# Tuning a nanobody against UPF0201 protein CSUB_C1074

The target is CSUB_C1074 from Caldiarchaeum subterraneum: MNLSATVTAPVNFTEDEEKVAKALLNIFPKAVLIQKGDGKVVAHVEGTAGFEKLRMIIRSRRIRNTVRALLNKGLRDNTVTFYLNKQAASVGKVSFFEEGEVMALGPITVVVETDEPKKFIEWLTE

The binder starts as this nanobody (VHH): DVQLQESGGGLVQAGGSLRLSCAASGSVSSFDNMGWWRQAPGKEREFVARISNDGDTELADSVKGRFTISIDSAENTLALQMNRLKPEDTAVYYCFAFSARPYWGQGTQVTVSS

Predicted complex (target, then binder):
């Protein structure tokens, strides 16, 4: 399946840009940073290899069904959108937010593009 | 609506050189980031090189010292100079641009024969 994602996190004026970038890389260690500046960090994630760490964390926390439901709610056409807690990511943990939740420092926003979104969701939450 | 078009791919012997170009429908200087990714048969797409709008570059370890990424402002193109090509460089090469969202070209085939 064709699979990629854009991962974006805001950098508030009270935050260290390099620490925000590290938070992204803790969850997506194979991501390529494509932008730092203008109050954000952006990374590109490519292929199933780019999601292996996230998949392992979801499995180890026994949250597969909850994540599956949330990812399906974020499915529109060939995109799947979900949101991660930036503070949890800074210590290598995964905590999901629902769309529209108020977050003091803003979320890590993950926009997945794939030609097989249902297969991606099943694979990620397996 | 951004359109990217690669050119310059082809067949070359190992040790040879190729120069890829990517034309954009808008100004190449308007993107926050541009780059090249490649996909070999049976593999996932992998990073090759990127250049940011402030001129910073990064190359994958496998191509450092052999490939150079640049923007040609006069021609309004992104370029990838590929030297000392190896058979493992054989892939479809995709132009990539980012401005608010990612944009991809359709790809150009590079084949390096032994």
């Amino acid at each position: 399946m064709n699979l990629s994602a854009t991962v974006t996190a805001p950098v508030n004026f009270t935050e260290d840009e390099e620490k925000v970038a590290k938070a992204l890389l803790n969850i997506f260690p194979k991501a390529v940073l494509i932008q730092k500046g203008d109050g954000k960090v952006v990374a590109h994630v490519e292929g199933t290899a780019g999601f292996e760490k996230l998949r392992m964390i979801i499995r180890s926390r026994r949250i597969r069904n909850t994540v599956r439901a949330l990812l399906n709610k974020g499915l529109r056409d060939n995109t799947v959108t979900f949101y991660l807690n930036k503070q949890a990511a800074s210590v290598g943990k995964v905590s999901f937010f629902e769309e529209g939740e108020v977050m003091a420092l803003g979320p890590i926003t993950v926009v997945v593009e794939t030609d097989e979104p249902k297969k991606f969701i099943e694979w990620l939450t397996e | 609506d951004v359109q990217l078009q690669e050119s310059g791919g082809g067949l070359v012997q190992a040790g040879g050189s190729l120069r890829l170009s990517c034309a954009a429908s808008g100004s190449v200087s308007s993107f926050d980031n541009m780059g090249w990714w490649r996909q070999a048969p049976g593999k996932e797409r992998e990073f090759v090189a990127r250049i940011s709008n402030d001129g910073d570059t990064e190359l994958a370890d496998s191509v450092k010292g052999r490939f150079t990424i640049s923007i040609d402002s006069a021609e309004n193109t992104l370029a990838l100079q590929m030297n000392r090509l190896k058979p493992e460089d054989t892939a479809v090469y995709y132009c990539f641009a980012f401005s608010a969202r990612p944009y991809w070209g359709q790809g150009t085939q590079v084949t390096v024969s032994s």

Residues are numbered sequentially along each chain, not by an antibody scheme. Every structure and binding outcome here is computed rather than measured.

The site consists mostly of target strands, which carry Ala5, Thr6, Val32 to Gln35, Val42, His44 and Glu46. It continues through loop residue Gly47 to helical Thr48 and Ala49.

In the starting binder's framework, Trp37, Phe47 and Trp104 together cover target Val32 and His44. Binder Arg45 forms a salt bridge with target Glu46, and binder Glu44 hydrogen-bonds to target Thr48 and Ala49. In the binding loops, Asn33 (CDR1) and Arg50 (CDR2) hydrogen-bond to the target backbone, while Phe96 and Phe98 (CDR3) rest against target Ile34.

## 1. D32S

Is the predicted effect of D32S on affinity enhancing, neutral or detrimental?

Result: Enhancing. Binder Asp32, in CDR1, lies against target Gln35 with its negative charge near target Asp38. Serine removes that charge and adds a hydrogen bond to Gln35, while binder Phe96 gains contact with target His44. Relief of repulsion is a likely reason for the gain, and this mutant becomes the current lead.

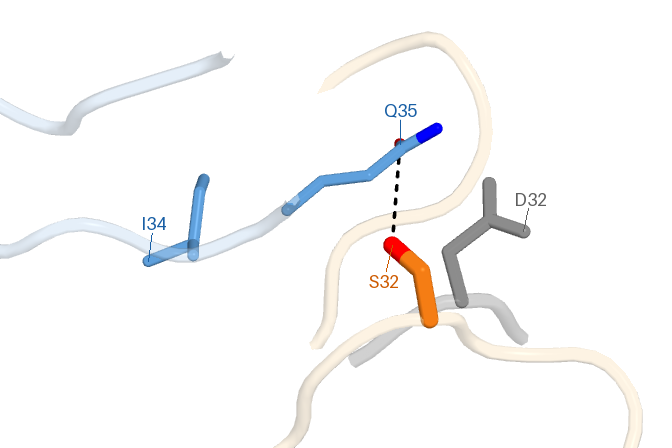
D32S beside target Ile34 and Gln35, with the old side chain in gray, the new one in orange and target residues in blue. Dashes in these pictures mark polar contacts in a single prediction; the text goes by what most predictions agree on, which may be fewer bonds.

## 2. P102Y

True or false: the P102Y mutant is predicted to outperform the current lead?

Result: False; it is predicted to fall far short. Binder Pro102, in CDR3, only grazes target Thr6 and Glu113, yet with tyrosine there the nanobody cannot be placed reliably. The broad ring may not fit the available space.

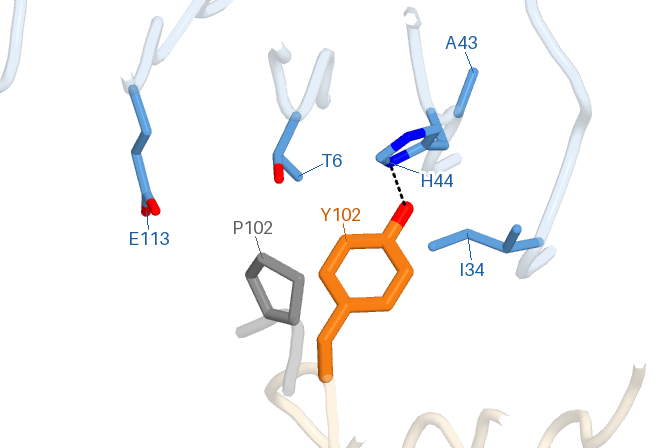
P102Y with target Thr6, His44 and Glu113.

## 3. S32T

For predicted binding, is S32T an upgrade or a downgrade?

Result: Neither; a sideways move. Like binder Ser32, threonine sits against target Gln35, but it lacks the hydrogen bond. The tie suggests that this bond contributes little. The current lead keeps serine.

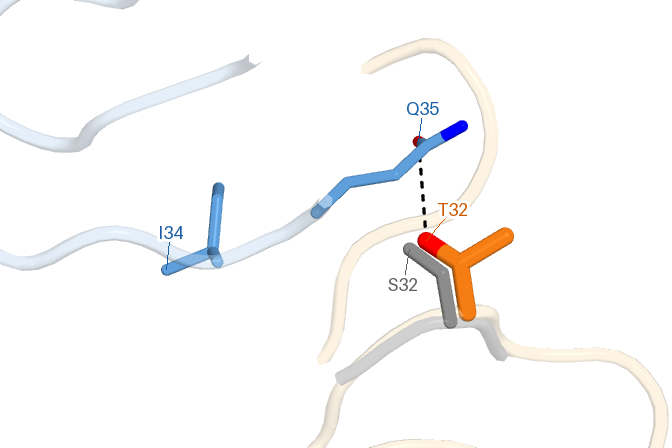
S32T beside target Ile34 and Gln35.

## 4. R50L/P102L

Is R50L/P102L a weaker or stronger partner for the target?

Result: Much weaker, by prediction. Binder Arg50 normally hydrogen-bonds to the backbone of target Leu33, which a leucine side chain cannot do. The other leucine replaces the lightly engaged binder Pro102. No dependable complex emerges, and either substitution could be responsible.

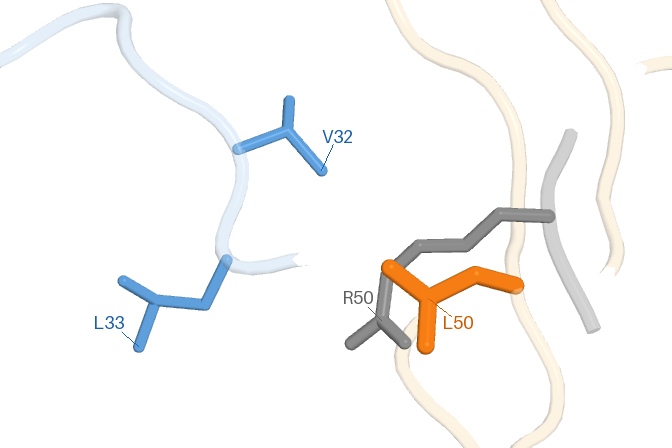
R50L with target Val32 and Leu33.

## 5. R50K/F96M

Would dropping R50K/F96M from the panel mean missing a better binder?

Result: No, it is expected to bind about the same. Binder Lys50 preserves the bond to the target Leu33 backbone and adds contact with target Val32, so another long, positive donor seems able to replace arginine. Binder Met96 only brushes target Ile34, whereas phenylalanine leans on both Ile34 and His44. The substitutions may each be neutral or may cancel out, and neither is kept.

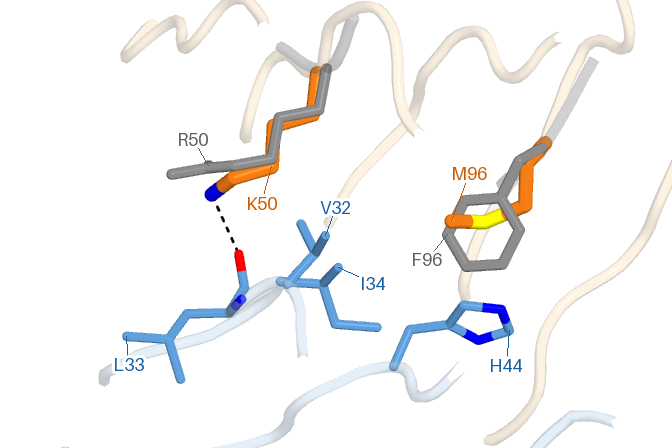
R50K/F96M with target Val32, Leu33, Ile34 and His44.

## 6. F96A/F98Y

How would you classify the effect of F96A/F98Y on affinity: enhancing, neutral or detrimental?

Result: Strongly detrimental in the prediction, with no trustworthy placement. Both binder phenylalanines cover target Ile34, with Phe96 also reaching target His44, and Phe98 target Thr6 and Val42. Alanine removes one ring and tyrosine adds a polar hydroxyl to the other. Either could disturb this hydrophobic cluster.

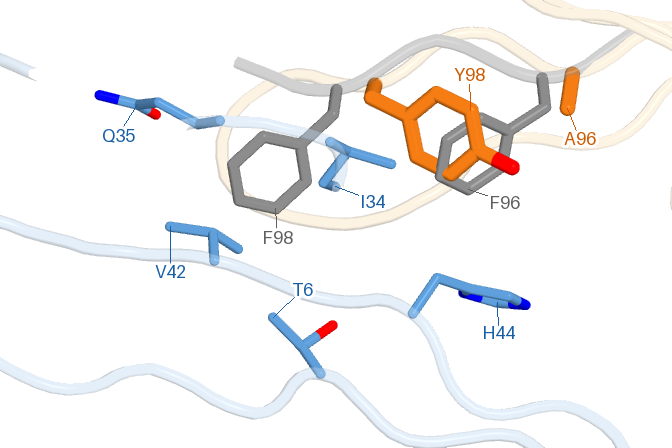
F96A/F98Y with target Thr6, Ile34, Val42 and His44.

## 7. S32F/N33L

True or false: S32F/N33L would bind the target better than the current lead?

Result: False; its computed binding is far poorer. Binder Phe32 touches target Gln35 and Asp38 but loses serine's hydrogen bond. Binder Leu33 still meets target Ile34 but cannot bond to its backbone as asparagine does. Since mutant 3 gives up the Gln35 bond harmlessly, the lost backbone bond is the likelier cause, though the bulk of Phe32 may contribute.

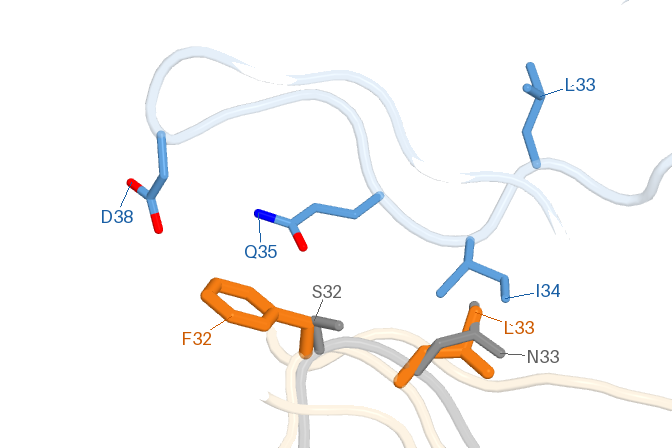
S32F/N33L with target Ile34, Gln35 and Asp38.

## 8. N33T/P102R

For binding to the target, is N33T/P102R an upgrade or a downgrade?

Result: A large predicted upgrade. Binder Thr33 retains asparagine's packing and backbone bond at target Ile34. Where proline made only slight contact, binder Arg102 hydrogen-bonds to target Ser4, Thr6, His44 and the Ala5 backbone. It also lies against Ala5 and His44 and forms a salt bridge with target Glu113.

Elsewhere, binder Ser32 moves its hydrogen bond from target Gln35 to the Ile34 backbone, and binder Arg50 gains contact with target Val32. Binder Trp37 and Phe96 lose touch with target Glu46 and His44, respectively. A long donor reaching a polar patch plausibly explains the gain, but neither substitution is tested alone. Both enter the current lead.

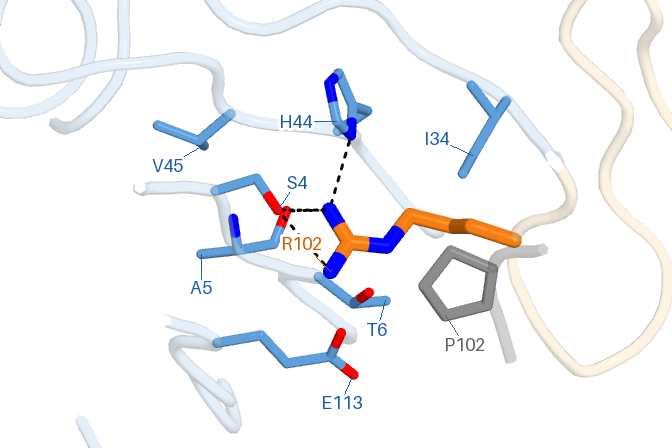
P102R with target Ser4, Ala5, Thr6, His44 and Glu113.

## 9. S32I/R102K

Does S32I/R102K make a weaker or stronger partner?

Result: Stronger, the prediction suggests. Binder Ile32 stays against target Gln35 without serine's backbone bond. Binder Lys102 keeps the hydrogen bonds to target Ala5, Thr6 and His44 and lies along the latter two, but loses arginine's links to target Ser4 and Glu113. These contacts do not readily explain the improvement. The current lead now carries Ile32, Thr33 and Lys102.

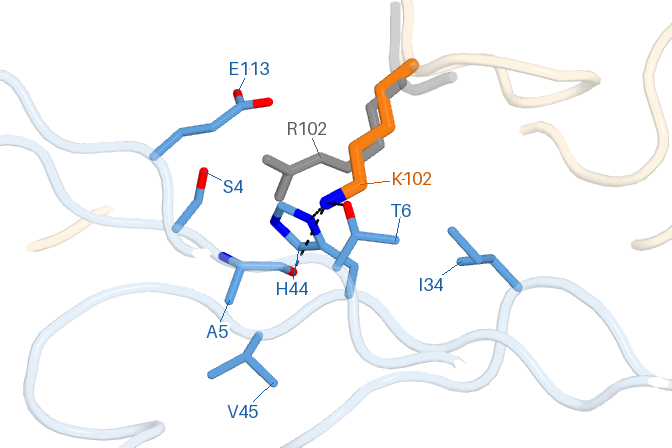
R102K with target Ser4, Ala5, Thr6, His44 and Glu113.

## 10. T33I/K102V

If T33I/K102V were left off the panel, would a better binder be missed?

Result: No; predicted binding declines sharply, and the complex is too uncertain to read. The substitutions remove the groups through which binder Thr33 bonds to target Ile34 and binder Lys102 to target Ala5, Thr6 and His44. Hydrocarbon side chains probably leave those polar partners unsatisfied.

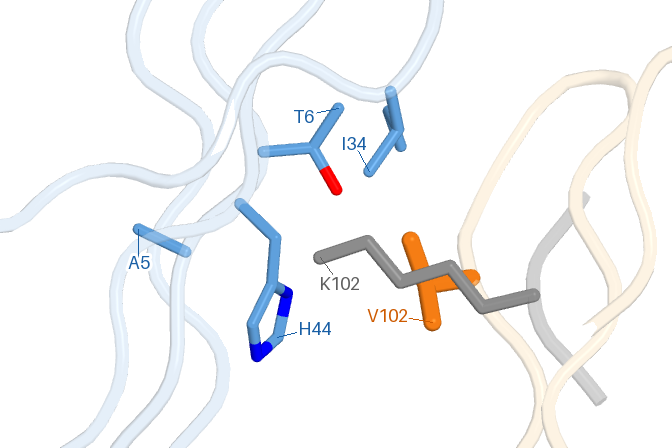
K102V with target Ala5, Thr6, Ile34 and His44.

## 11. T33W/F96W

Is T33W/F96W enhancing, neutral or detrimental for modelled affinity?

Result: Highly detrimental. Binder Thr33 and Phe96 both adjoin target Ile34, and with tryptophans in their place no convincing binding arrangement appears. The larger rings may crowd the strand, and threonine's bonding hydroxyl is gone too.

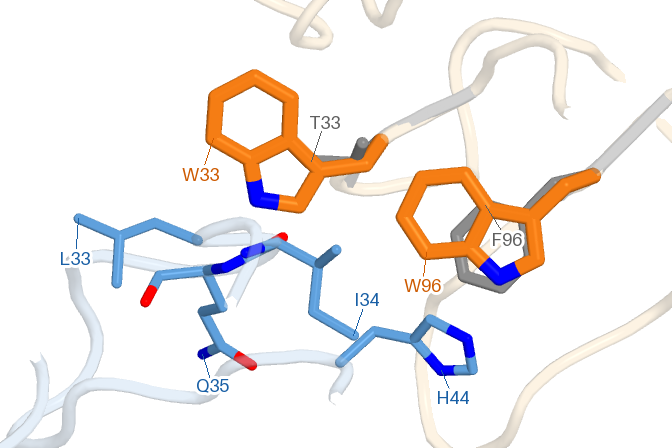
T33W/F96W laid onto the earlier design's pose, with target Leu33, Ile34, Gln35 and His44.

## 12. T33Y/F98Y

True or false: T33Y/F98Y would beat the current lead?

Result: False; it is predicted to trail by a wide margin. Binder Tyr98 keeps the contacts that Phe98 now makes with target Ile34, Gln35 and Val42 and adds a hydrogen bond to Gln35. Binder Trp37 regains target Glu46. Binder Tyr33, however, touches Ile34 without bonding to its backbone. As in mutant 7, that loss is a plausible cause, although Tyr98 cannot be cleared.

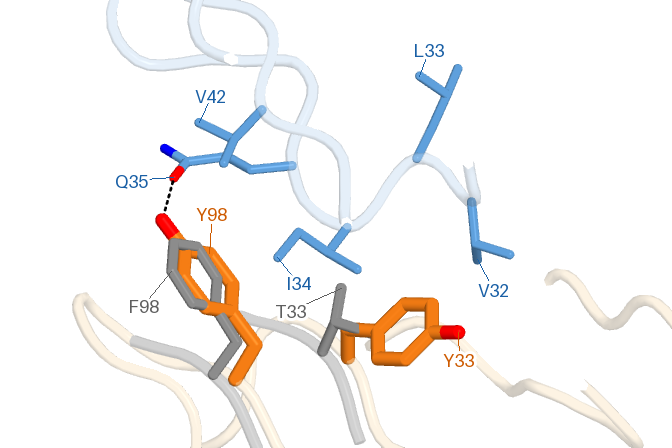
T33Y/F98Y with target Ile34, Gln35 and Val42.

## 13. F98D

Is F98D an upgrade or a downgrade for binding?

Result: A steep predicted downgrade, leaving no reliable docked structure. The ring of binder Phe98 covers target Ile34, Gln35 and Val42. Aspartate is short and charged, and likely costly to bury on this largely nonpolar surface. Here the loss traces to a single substitution.

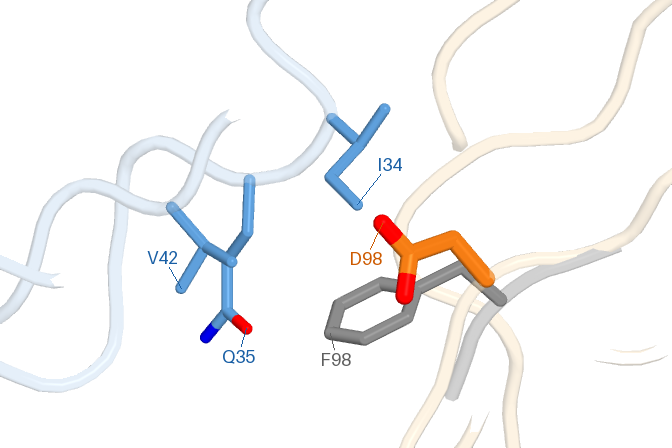
F98D laid onto the earlier design's pose, with target Ile34, Gln35 and Val42.

## 14. F96V/F98I

Is the F96V/F98I mutant a weaker or stronger partner?

Result: Far weaker, as computed, and its position on the target is unresolved. Both binder positions stay hydrophobic, so greasiness alone seems insufficient. Shorter, branched side chains may not span target Ile34 and Val42 as the pair of flat rings does.

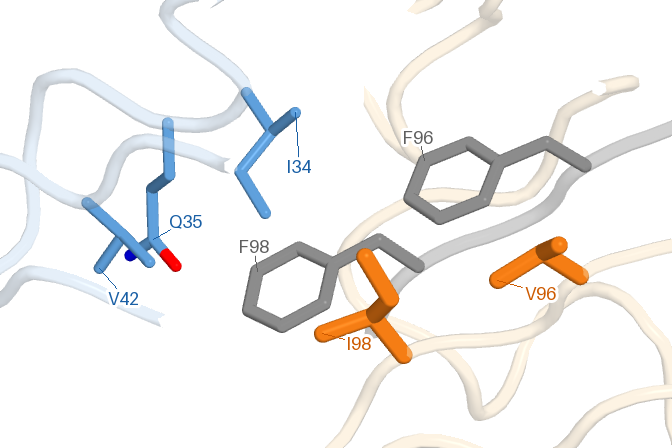
F96V/F98I with target Ile34, Gln35 and Val42.

## 15. T33S/S52D

Would skipping T33S/S52D mean overlooking a better binder?

Result: No, modelled binding falls a long way. Binder Ser33 keeps the backbone bond to target Ile34 but loses threonine's packing there. Binder position 52, in CDR2, has no consistent target contact as serine or aspartate. Binder Glu44 and Arg50 also stop packing against target Thr48 and Val32, respectively. The missing methyl group or an indirect effect of the new charge could be responsible.

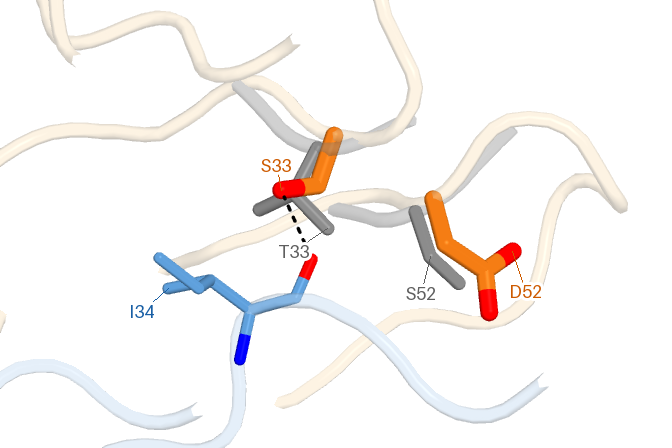
T33S/S52D with target Ile34.

## 16. S99P

Would you call the effect of S99P on predicted affinity enhancing, neutral or detrimental?

Result: Detrimental. Binder Ser99, in CDR3, only skims target Gln35, and proline makes no lasting contact. Binder Lys102 also loses its packing against target Thr6, suggesting that proline's rigid backbone alters the loop. Serine stays.

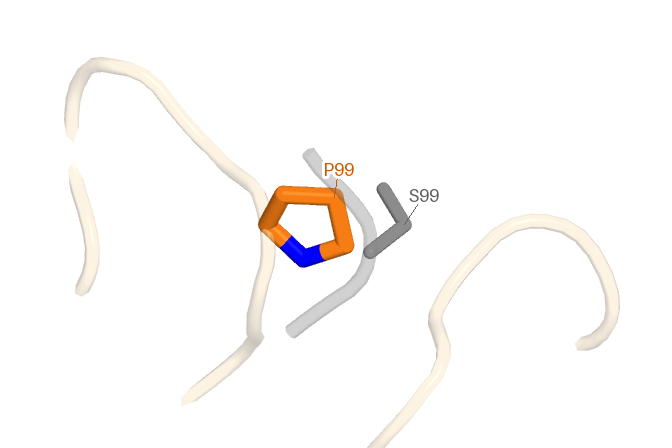
Close-up of S99P in the binder.

## What the target wants from a binder

The best design is mutant 9, which differs from the start by D32I/N33T/P102K. It is predicted to bind far better than the starting nanobody, with a confidently modelled interface.

Its sequence is: DVQLQESGGGLVQAGGSLRLSCAASGSVSSFITMGWWRQAPGKEREFVARISNDGDTELADSVKGRFTISIDSAENTLALQMNRLKPEDTAVYYCFAFSARKYWGQGTQVTVSS

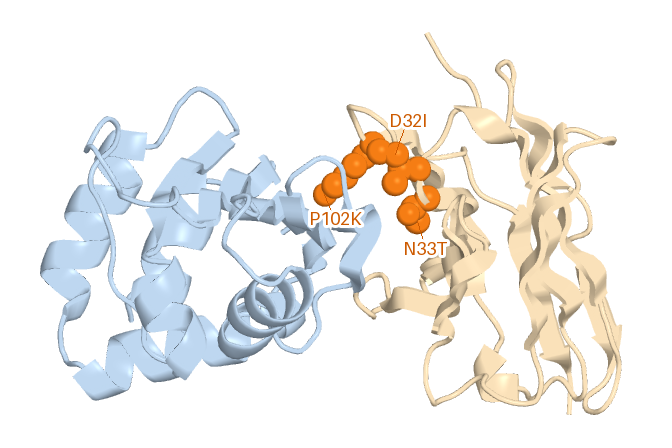
The final complex, with the target in pale blue, the binder in pale orange and side chains that differ from the start as orange spheres.

The predictions favor a long, positive hydrogen-bond donor at binder position 102, lysine or arginine, facing target Ala5, Thr6 and His44. At binder position 33 they favor a compact polar residue, threonine or asparagine, that both touches target Ile34 and bonds to its backbone. Binder position 32 does well with uncharged isoleucine, serine or threonine.

Over target Ile34 and Val42, the favored cover is binder Phe98 supported by Phe96, although Met96 is tolerated alongside Lys50. Arginine or lysine at binder position 50 holds the target Leu33 backbone. Binder framework residues Trp37, Glu44, Arg45 and Phe47 complete the interface, but alternatives to them are untested.

Within the binder, the predictions argue against aspartate at 32 or 98, tyrosine at 102 and proline at 99. With less certainty, because the evidence comes from paired substitutions, they also discourage bulky or nonpolar residues at 33, leucine or valine at 102, and small aliphatic replacements for the CDR3 phenylalanines.